# A nanobody interface on a Vibrio lipoprotein

The surface covered by the binder was a largely hydrophobic stretch of strand and helix on a Vibrio protein annotated as containing an ABC-type transport auxiliary lipoprotein component domain. All structures were generated by a model, and all effects on binding were predicted from them rather than measured.

Target sequence: MPHSVDAPKLEIEFEQFNGSYTGNAELKGSWKLGEKQGEFDIEEPLAEDGYPALVTALSQGLTSLLADIQQQAN

Starting nanobody: QVKLQQSGGGLVQPGGSLRLSCAASESISVLGLYGWYRQAPGNQRELVATILSSGNTIYADSVKGRFTISRDNAKNTVYLQMNNLEPGDTAVYYCNLIVFTLGEYPTEYWGQGTQVTVSS

Folding the sequences together gives this model.
């Protein structure tokens, strides 16, 4: 019923948040939002070698994760 | 909107230590990915370290074992503890924050930069 400004707190636990600068970004863990919960196991390819590309891929993974959570919370 | 205020830095001798601070003007309600980058004259900006609001960290190889990124949740502040500093660490250090919010595109913020100089 309420969709207050104090919406349920999203809690995310990461088992993996890493990768290699020549491989994939790996995001694995679980989440809770109010009474809902789920697990995730996301891999994002790096566009090129190096740490900036790893951070970009991790950011893309976080964006995908939150989109998935939003869809499941609906 | 978030503003990032950096402090710390300065001149230090080789082998010395410094701690950089970066205070966010407001708390992050869902997810924040904080980062420290640095840029020396004539070079491209490079990653130093990142920390996710959940505590997970990533370090560039060049600083592993010497630098530590950390957060103080109560102060909305991220730190970079720099030990065993070398002349090659001389650069302007920039704080970065990417905020991830349900139902929105992520937003990126940068601090103003702080000079670190390692010289005898």
């Amino acid at each position: 019923m309420p969709h207050s400004v104090d919406a349920p707190k999203l809690e995310i636990e990461f088992e993996q948040f890493n990768g290699s600068y020549t491989g994939n970004a790996e995001l694995k863990g679980s989440w809770k939002l109010g009474e809902k919960q789920g697990e995730f196991d996301i891999e994002e390819p790096l566009a090129e070698d190096g740490y900036p590309a790893l951070v970009t891929a991790l950011s893309q993974g976080l964006t995908s994760l939150l989109a998935d959570i939003q869809q499941q919370a609906n | 909107q978030v503003k990032l205020q950096q402090s710390g830095g300065g001149l230090v001798q080789p082998g010395g230590s410094l701690r950089l601070s970066c205070a966010a003007s407001e708390s992050i309600s869902v997810l924040g990915l904080y980062g420290w980058y640095r840029q020396a004259p004539g070079n491209q900006r490079e990653l130093v370290a990142t920390i996710l609001s959940s505590g997970n960290t990533i370090y560039a190889d060049s600083v592993k074992g010497r630098f530590t990124i950390s957060r103080d949740n109560a102060k909305n502040t991220v730190y970079l503890q720099m030990n065993n500093l070398e002349p090659g660490d001389t650069a302007v250090y920039y704080c970065n924050l990417i905020v991830f919010t349900l139902g929105e595109y992520p937003t990126e913020y940068w601090g103003q930069g702080t000079q670190v100089t390692v010289s005898s």

Residues are numbered sequentially along each chain, not by an antibody scheme. Initially, CDR1 and CDR2 covered the target's strand residues Ile12, Phe14 and Phe17, CDR2 and the framework met its helical Tyr51, and CDR3 lay along the helix from Ser59 to Gln70. All mutations were in the binder, and each mutant was built from and compared with the baseline, the best design at that point.

## The strand and helix faces

Asn56→Val with Phe100→Ser sharply weakened predicted binding. In the binder, Asn56 of CDR2 had rested on the target's Phe17, and Phe100 of CDR3 on its Ser59 and Leu62. The mutant could not be placed reliably, perhaps because serine was too small to cover the helix.

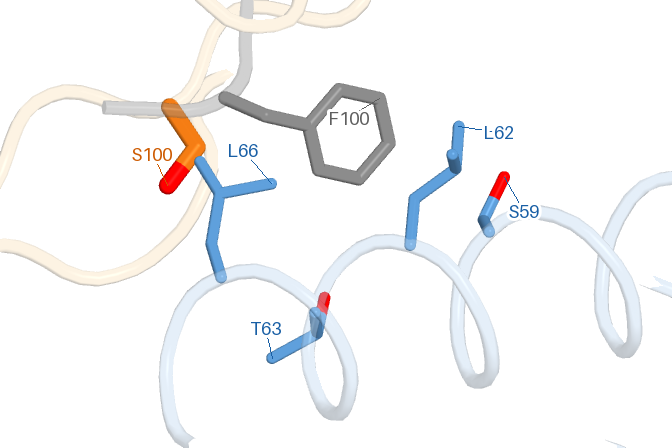
Phe100→Ser near Ser59, Leu62, Thr63 and Leu66, with the mutant laid onto the earlier pose, the old side chain gray, the new one orange and target residues blue. The close-ups each come from a single predicted structure, whose polar contacts are dashed; the text follows the consensus of the predictions, so the two can differ.

Introduced together, Asn56→Tyr, Ile58→Asn and Leu102→Gln severely compromised predicted affinity. The binder's Ile58 had touched the target's Tyr51 and Leu54, while Leu102 in CDR3 had occupied a patch formed by target residues Leu10, Leu66, Ile69 and Gln70. No dependable pose emerged, and polar amides plausibly suited neither greasy site.

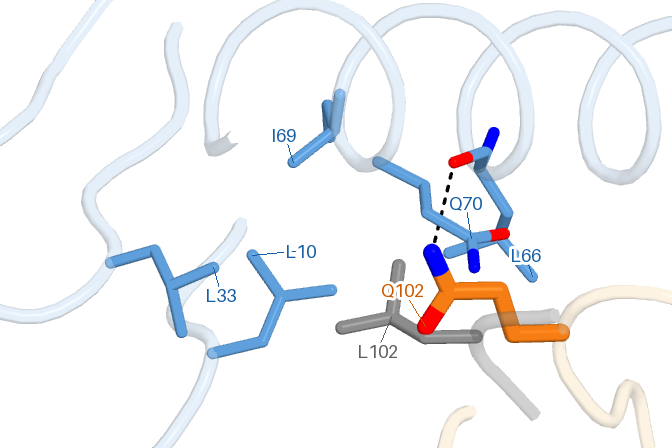
Leu102→Gln beside the target's Leu10, Leu66, Ile69 and Gln70.

The computed outcome for Leu31→Phe with Ile58→Tyr was a large loss. Leu31 in CDR1 had lain against the target's Ile12. Both mutations put rings in place of aliphatic side chains and may have crowded the interface, although the pose was too uncertain to tell.

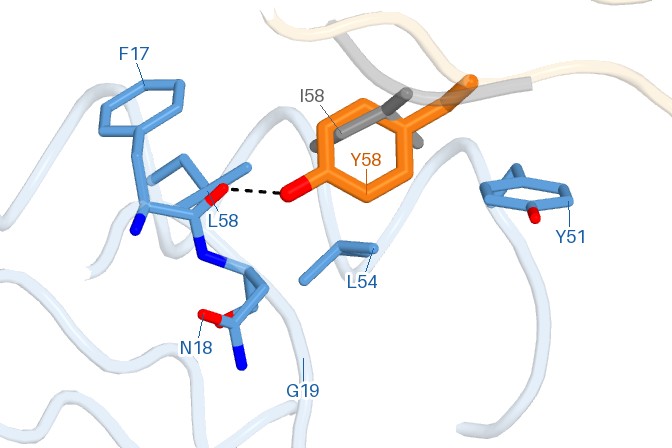
Ile58→Tyr near the target's Phe17, Tyr51 and Leu54.

The mutant combining Asn56→Phe, Phe100→Tyr and Glu104→Gly showed better predicted binding and became the baseline. Phe56 spread across the target's Phe14, Gln16 and Phe17, where asparagine had reached only Phe17. Tyr100 hydrogen-bonded to the target's Ser59 and lay against Leu62, Thr63 and Leu66. Position 104 in CDR3 made no steady contact before or after. The broader coverage probably outweighed a lost hydrogen bond from the framework's Asp61 to the target's Tyr51, but no single mutation could be credited.

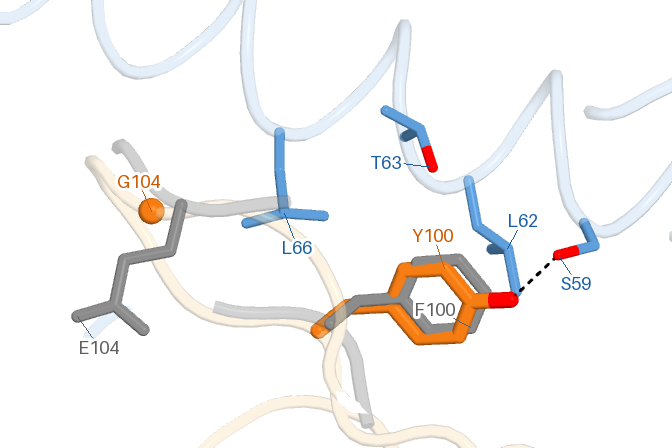
Phe100→Tyr and Glu104→Gly, with the target's Ser59, Leu62, Thr63 and Leu66.

## CDR1 and CDR2 between strand and helix

The predicted effect of Thr50→Leu, Leu52→Tyr and Ile58→Phe, all in CDR2, was strongly negative. Leu50 retained contact with the target's Val55. Tyr52 hydrogen-bonded to that residue's backbone and reached the target's Leu58, but gave up Phe14. Phe58 kept the target's Tyr51 while losing Leu54 and Val55, and the binder's Leu33 lost its hold on Phe17 and Leu62. The added bulk apparently disturbed more packing than it supplied.

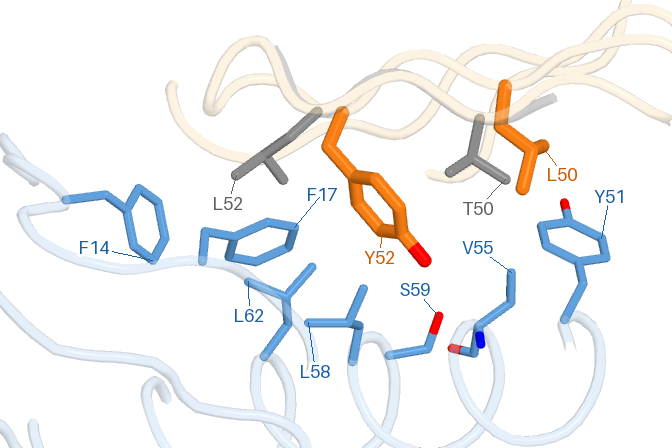
Leu52→Tyr and Thr50→Leu among the target's Phe14, Phe17, Val55 and Leu62.

With Leu31→Val, Leu33→Asn and Gly103→Asp, predicted affinity decreased steeply. The two CDR1 leucines had covered the target's Ile12, Phe14, Phe17 and Leu62, and the backbone of Gly103 in CDR3 had hydrogen-bonded to its Gln70. No convincing arrangement was found, possibly because shorter or polar side chains left that hydrophobic surface poorly covered.

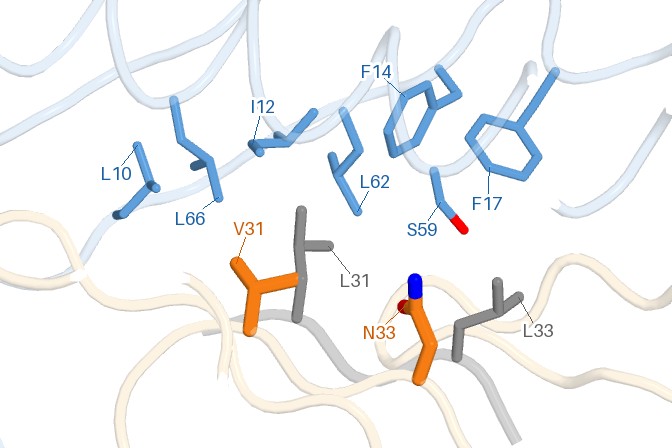
Leu31→Val and Leu33→Asn near the target's Ile12, Phe14, Phe17 and Leu62.

Ser54→Ala strengthened predicted binding and was carried forward. This CDR2 serine had only grazed the target's Phe14, and alanine made no lasting contact. The binder's Phe56 gained the target's Glu15, while its Leu52 lost Leu62. The contacts did not clearly explain the gain, which may have reflected a small adjustment of the loop.

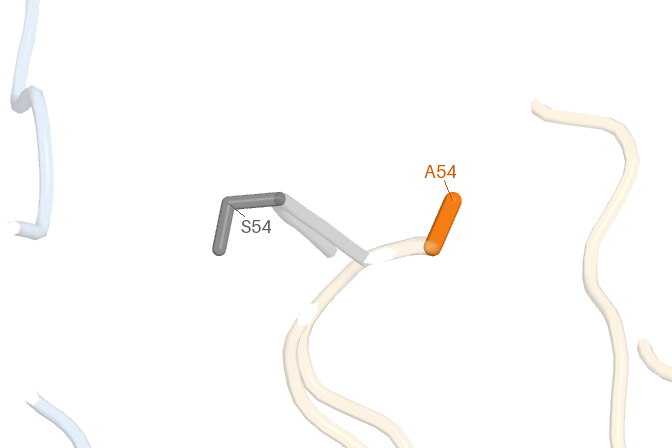
Ser54→Ala, with the old binder laid onto the new pose and no target residue close enough to draw.

## Around the target's Tyr51 and Ser59

Val30→Gly, Tyr100→Met and Gly103→Asn left modelled affinity badly compromised. Glycine in CDR1 abandoned the target's Leu10. Met100 still touched the target's Ser59 and Leu62 but lost the hydrogen bond and the reach to Thr63 and Leu66. Asn103 merely brushed the target's Gln70, without the earlier backbone hydrogen bond. Any of these losses could have contributed.

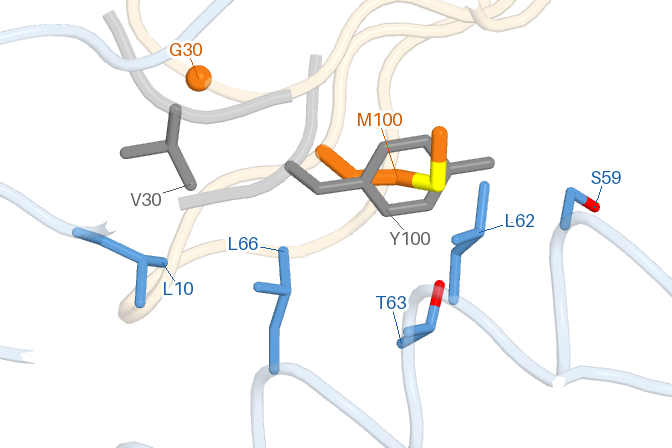
Tyr100→Met and Val30→Gly, with the target's Leu10, Ser59, Leu62 and Leu66.

Against the baseline, Leu33→Met with Ile58→Leu was a predicted gain, and both were retained. Met33 kept the target's Phe17 and exchanged Leu62 for Ser59. The binder's Leu58 lost contact with Leu54 and Val55 but stayed against the target's Tyr51, which now formed hydrogen bonds with the backbone of binder residues 49, 50 and 58 and with the Thr50 side chain. The pair seemed to seat that tyrosine more snugly.

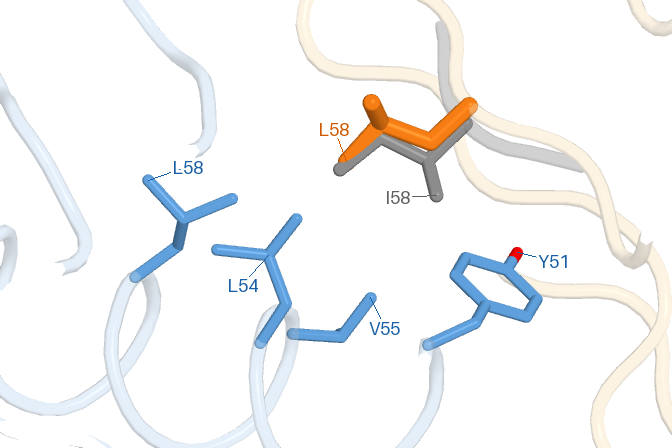
Ile58→Leu beside the target's Tyr51, Leu54 and Val55.

The Leu31→Met, Met33→Val mutant showed far poorer predicted binding. Met31 added the target's Ile12 to existing contacts with Phe14 and Leu62. Val33, however, lost the target's Phe17 and Ser59 and scarcely reached Leu62, suggesting that position 33 needed a longer side chain.

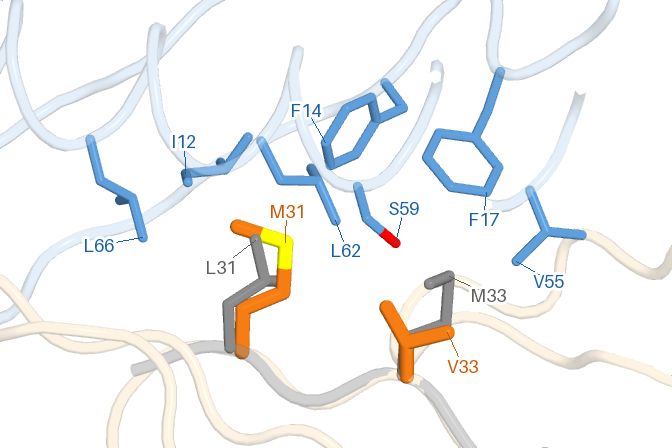
Leu31→Met and Met33→Val near the target's Ile12, Phe14, Phe17, Ser59 and Leu62.

The computed effect of Phe56→Ala, Leu102→Tyr and Gly103→Ser was roughly neutral, and the baseline stood. Ala56 kept the target's Phe14 and Phe17 but not Glu15 or Gln16, Tyr102 kept Leu66 and Gln70 but not Leu10 or Ile69, and Ser103 had no stable partner. New contacts elsewhere, including the binder's Leu52 with the target's Leu62, may have compensated.

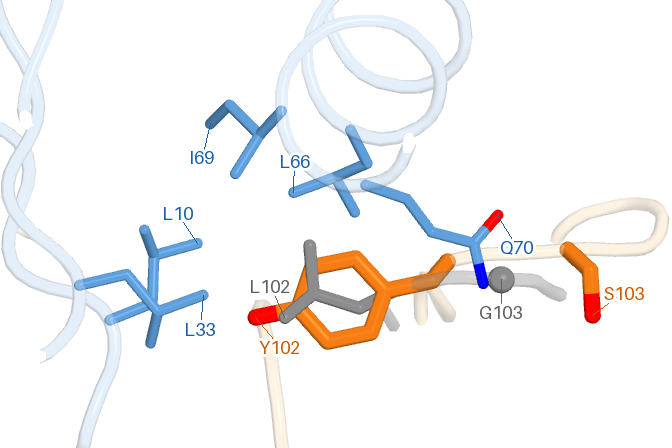
Leu102→Tyr and Gly103→Ser near the target's Leu10, Leu66, Ile69 and Gln70.

Predicted affinity decreased with Leu58→Phe and Tyr100→Phe. Phe58 kept its hold on the target's Tyr51 and added the target's Phe17, Leu54 and Leu58, but the binder's Met33 and Phe56 both lost contacts along the strand. Phe100, lacking a hydroxyl, gave up the hydrogen bond to the target's Ser59 and no longer reached Leu66. Either crowding or the missing bond could have been responsible.

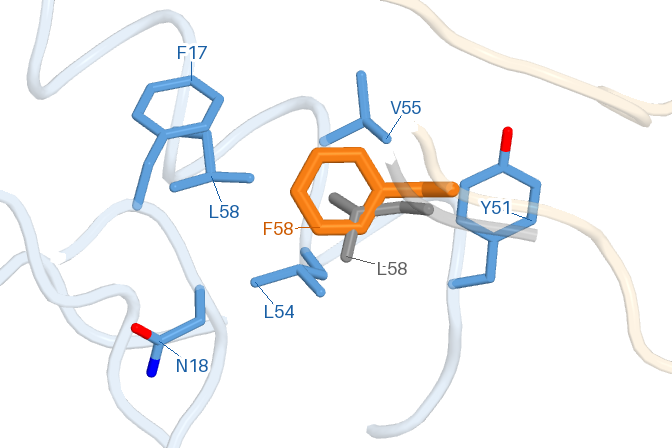
Leu58→Phe among the target's Phe17, Tyr51, Leu54 and Leu58.

## CDR3 on the helix and CDR2 on the strand

Tyr100→Ser with Pro106→Ala greatly weakened modelled binding. Pro106 in CDR3 had only skimmed the target's Thr63, though it may have stiffened the loop. Serine again accompanied an unresolved pose, suggesting that a hydroxyl could not substitute for the ring lying over the target's Leu62 and Leu66.

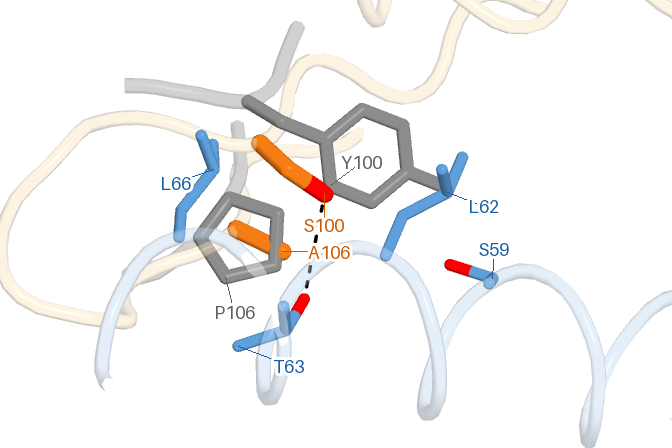
Tyr100→Ser and Pro106→Ala near the target's Ser59, Leu62, Thr63 and Leu66.

Introduced alone, Leu102→Glu gave a severely compromised predicted affinity. Glutamate lost the target's Ile69 and made only glancing contact with Leu10, Leu66 and Gln70. A carboxylate is costly to strip of water, which probably made it a poor match for this mostly nonpolar patch.

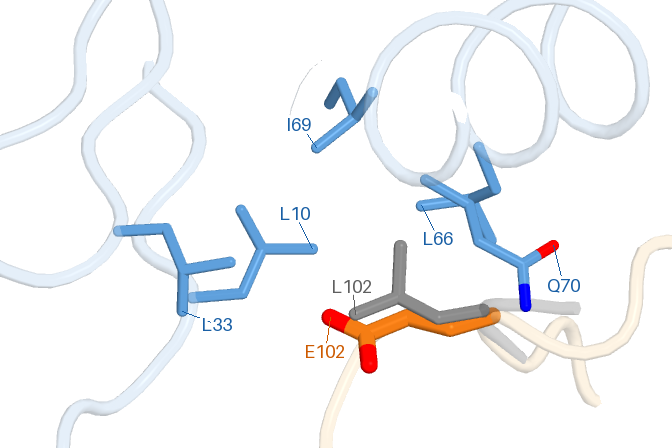
Leu102→Glu beside the target's Leu10, Leu66, Ile69 and Gln70.

The predicted outcome for Leu52→Ser, Phe56→Tyr and Thr101→Ser was a heavy loss. Ser52 kept the target's Phe17 but lost Phe14. Tyr56 hydrogen-bonded to the backbone of the target's Phe14 yet left Glu15 and Gln16, while position 101 in CDR3 remained marginal to Leu66. The binder shifted and lost backbone hydrogen bonds to the target's Tyr51, perhaps because serine left a gap over the strand.

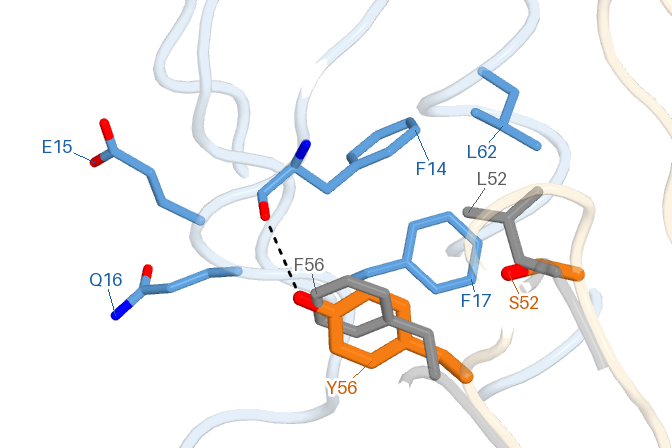
Phe56→Tyr and Leu52→Ser near the target's Phe14, Glu15, Gln16 and Phe17.

The Leu58→Phe, Tyr100→Leu mutant showed much poorer computed binding and had no trustworthy pose. Since Phe58 had cost less when paired with Phe100, the comparison suggested that a ring covered the target's Ser59 and Leu62 better than leucine did.

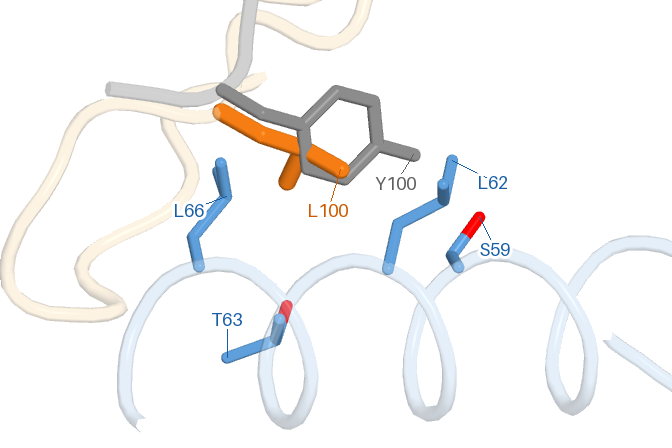
Tyr100→Leu beside the target's Ser59, Leu62, Thr63 and Leu66.

The modelled effect of Leu102→Tyr with Pro106→Tyr was markedly negative. The binder adopted a different pose, with Tyr102 leaving its usual patch for the target's Asn18 and Leu54, and Tyr106 finding no steady partner. Tyr102 had been tolerated in another combination, so replacing the proline may have altered the loop.

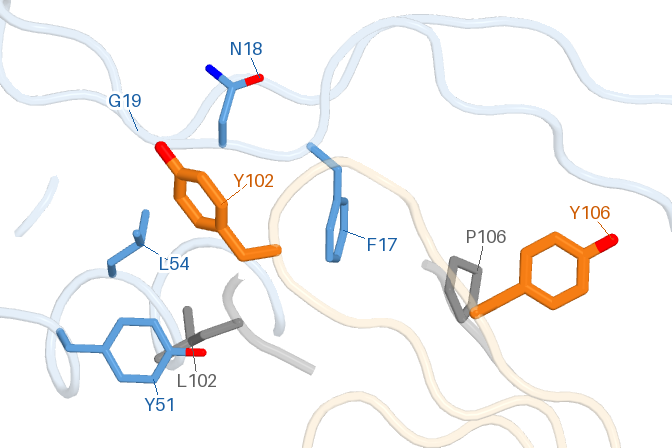
Leu102→Tyr and Pro106→Tyr near the target's Asn18 and Leu54, with the old binder laid onto the new pose.

## The interface as a whole

The best design carried Leu33→Met, Ser54→Ala, Asn56→Phe, Ile58→Leu, Phe100→Tyr and Glu104→Gly. It had a confidently modelled interface and far better predicted binding than the starting nanobody.

Final sequence: QVKLQQSGGGLVQPGGSLRLSCAASESISVLGMYGWYRQAPGNQRELVATILSAGFTLYADSVKGRFTISRDNAKNTVYLQMNNLEPGDTAVYYCNLIVYTLGGYPTEYWGQGTQVTVSS

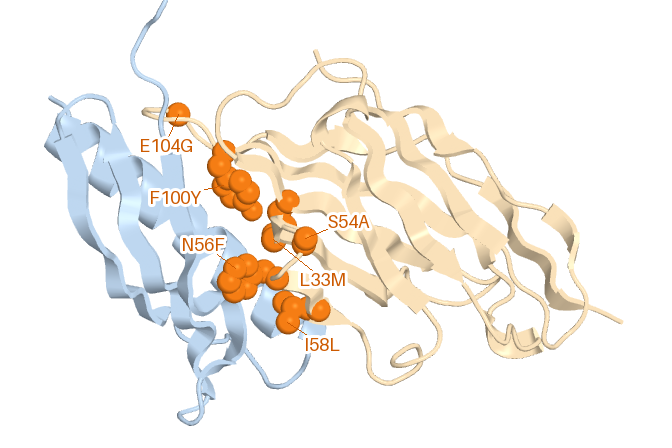
The whole final complex, with the target pale blue, the binder pale orange and side chains that differ from the start as orange spheres.

The predictions favored closely fitted hydrophobic coverage with a few well-placed hydrogen bonds. Along the target's helix, they preferred tyrosine at binder position 100, with its ring over Leu62 and Leu66 and its hydroxyl at Ser59, and leucine at 102 against Leu10, Leu66 and Ile69. Around the target's Phe14 and Phe17, they favored binder Leu31, Met33, Leu52 and Phe56, although alanine at 56 was tolerated in one combination, with alanine nearby at 54. The target's Tyr51 was best accommodated by binder Leu58, Thr50 and the adjacent backbone.

The clearest thing to avoid was a negative charge at binder position 102. More tentatively, because those mutations came in groups, the predictions disfavored rings at 31, 52 and 58, short or polar side chains at 33 and 52, and the loss of Tyr100 or Pro106.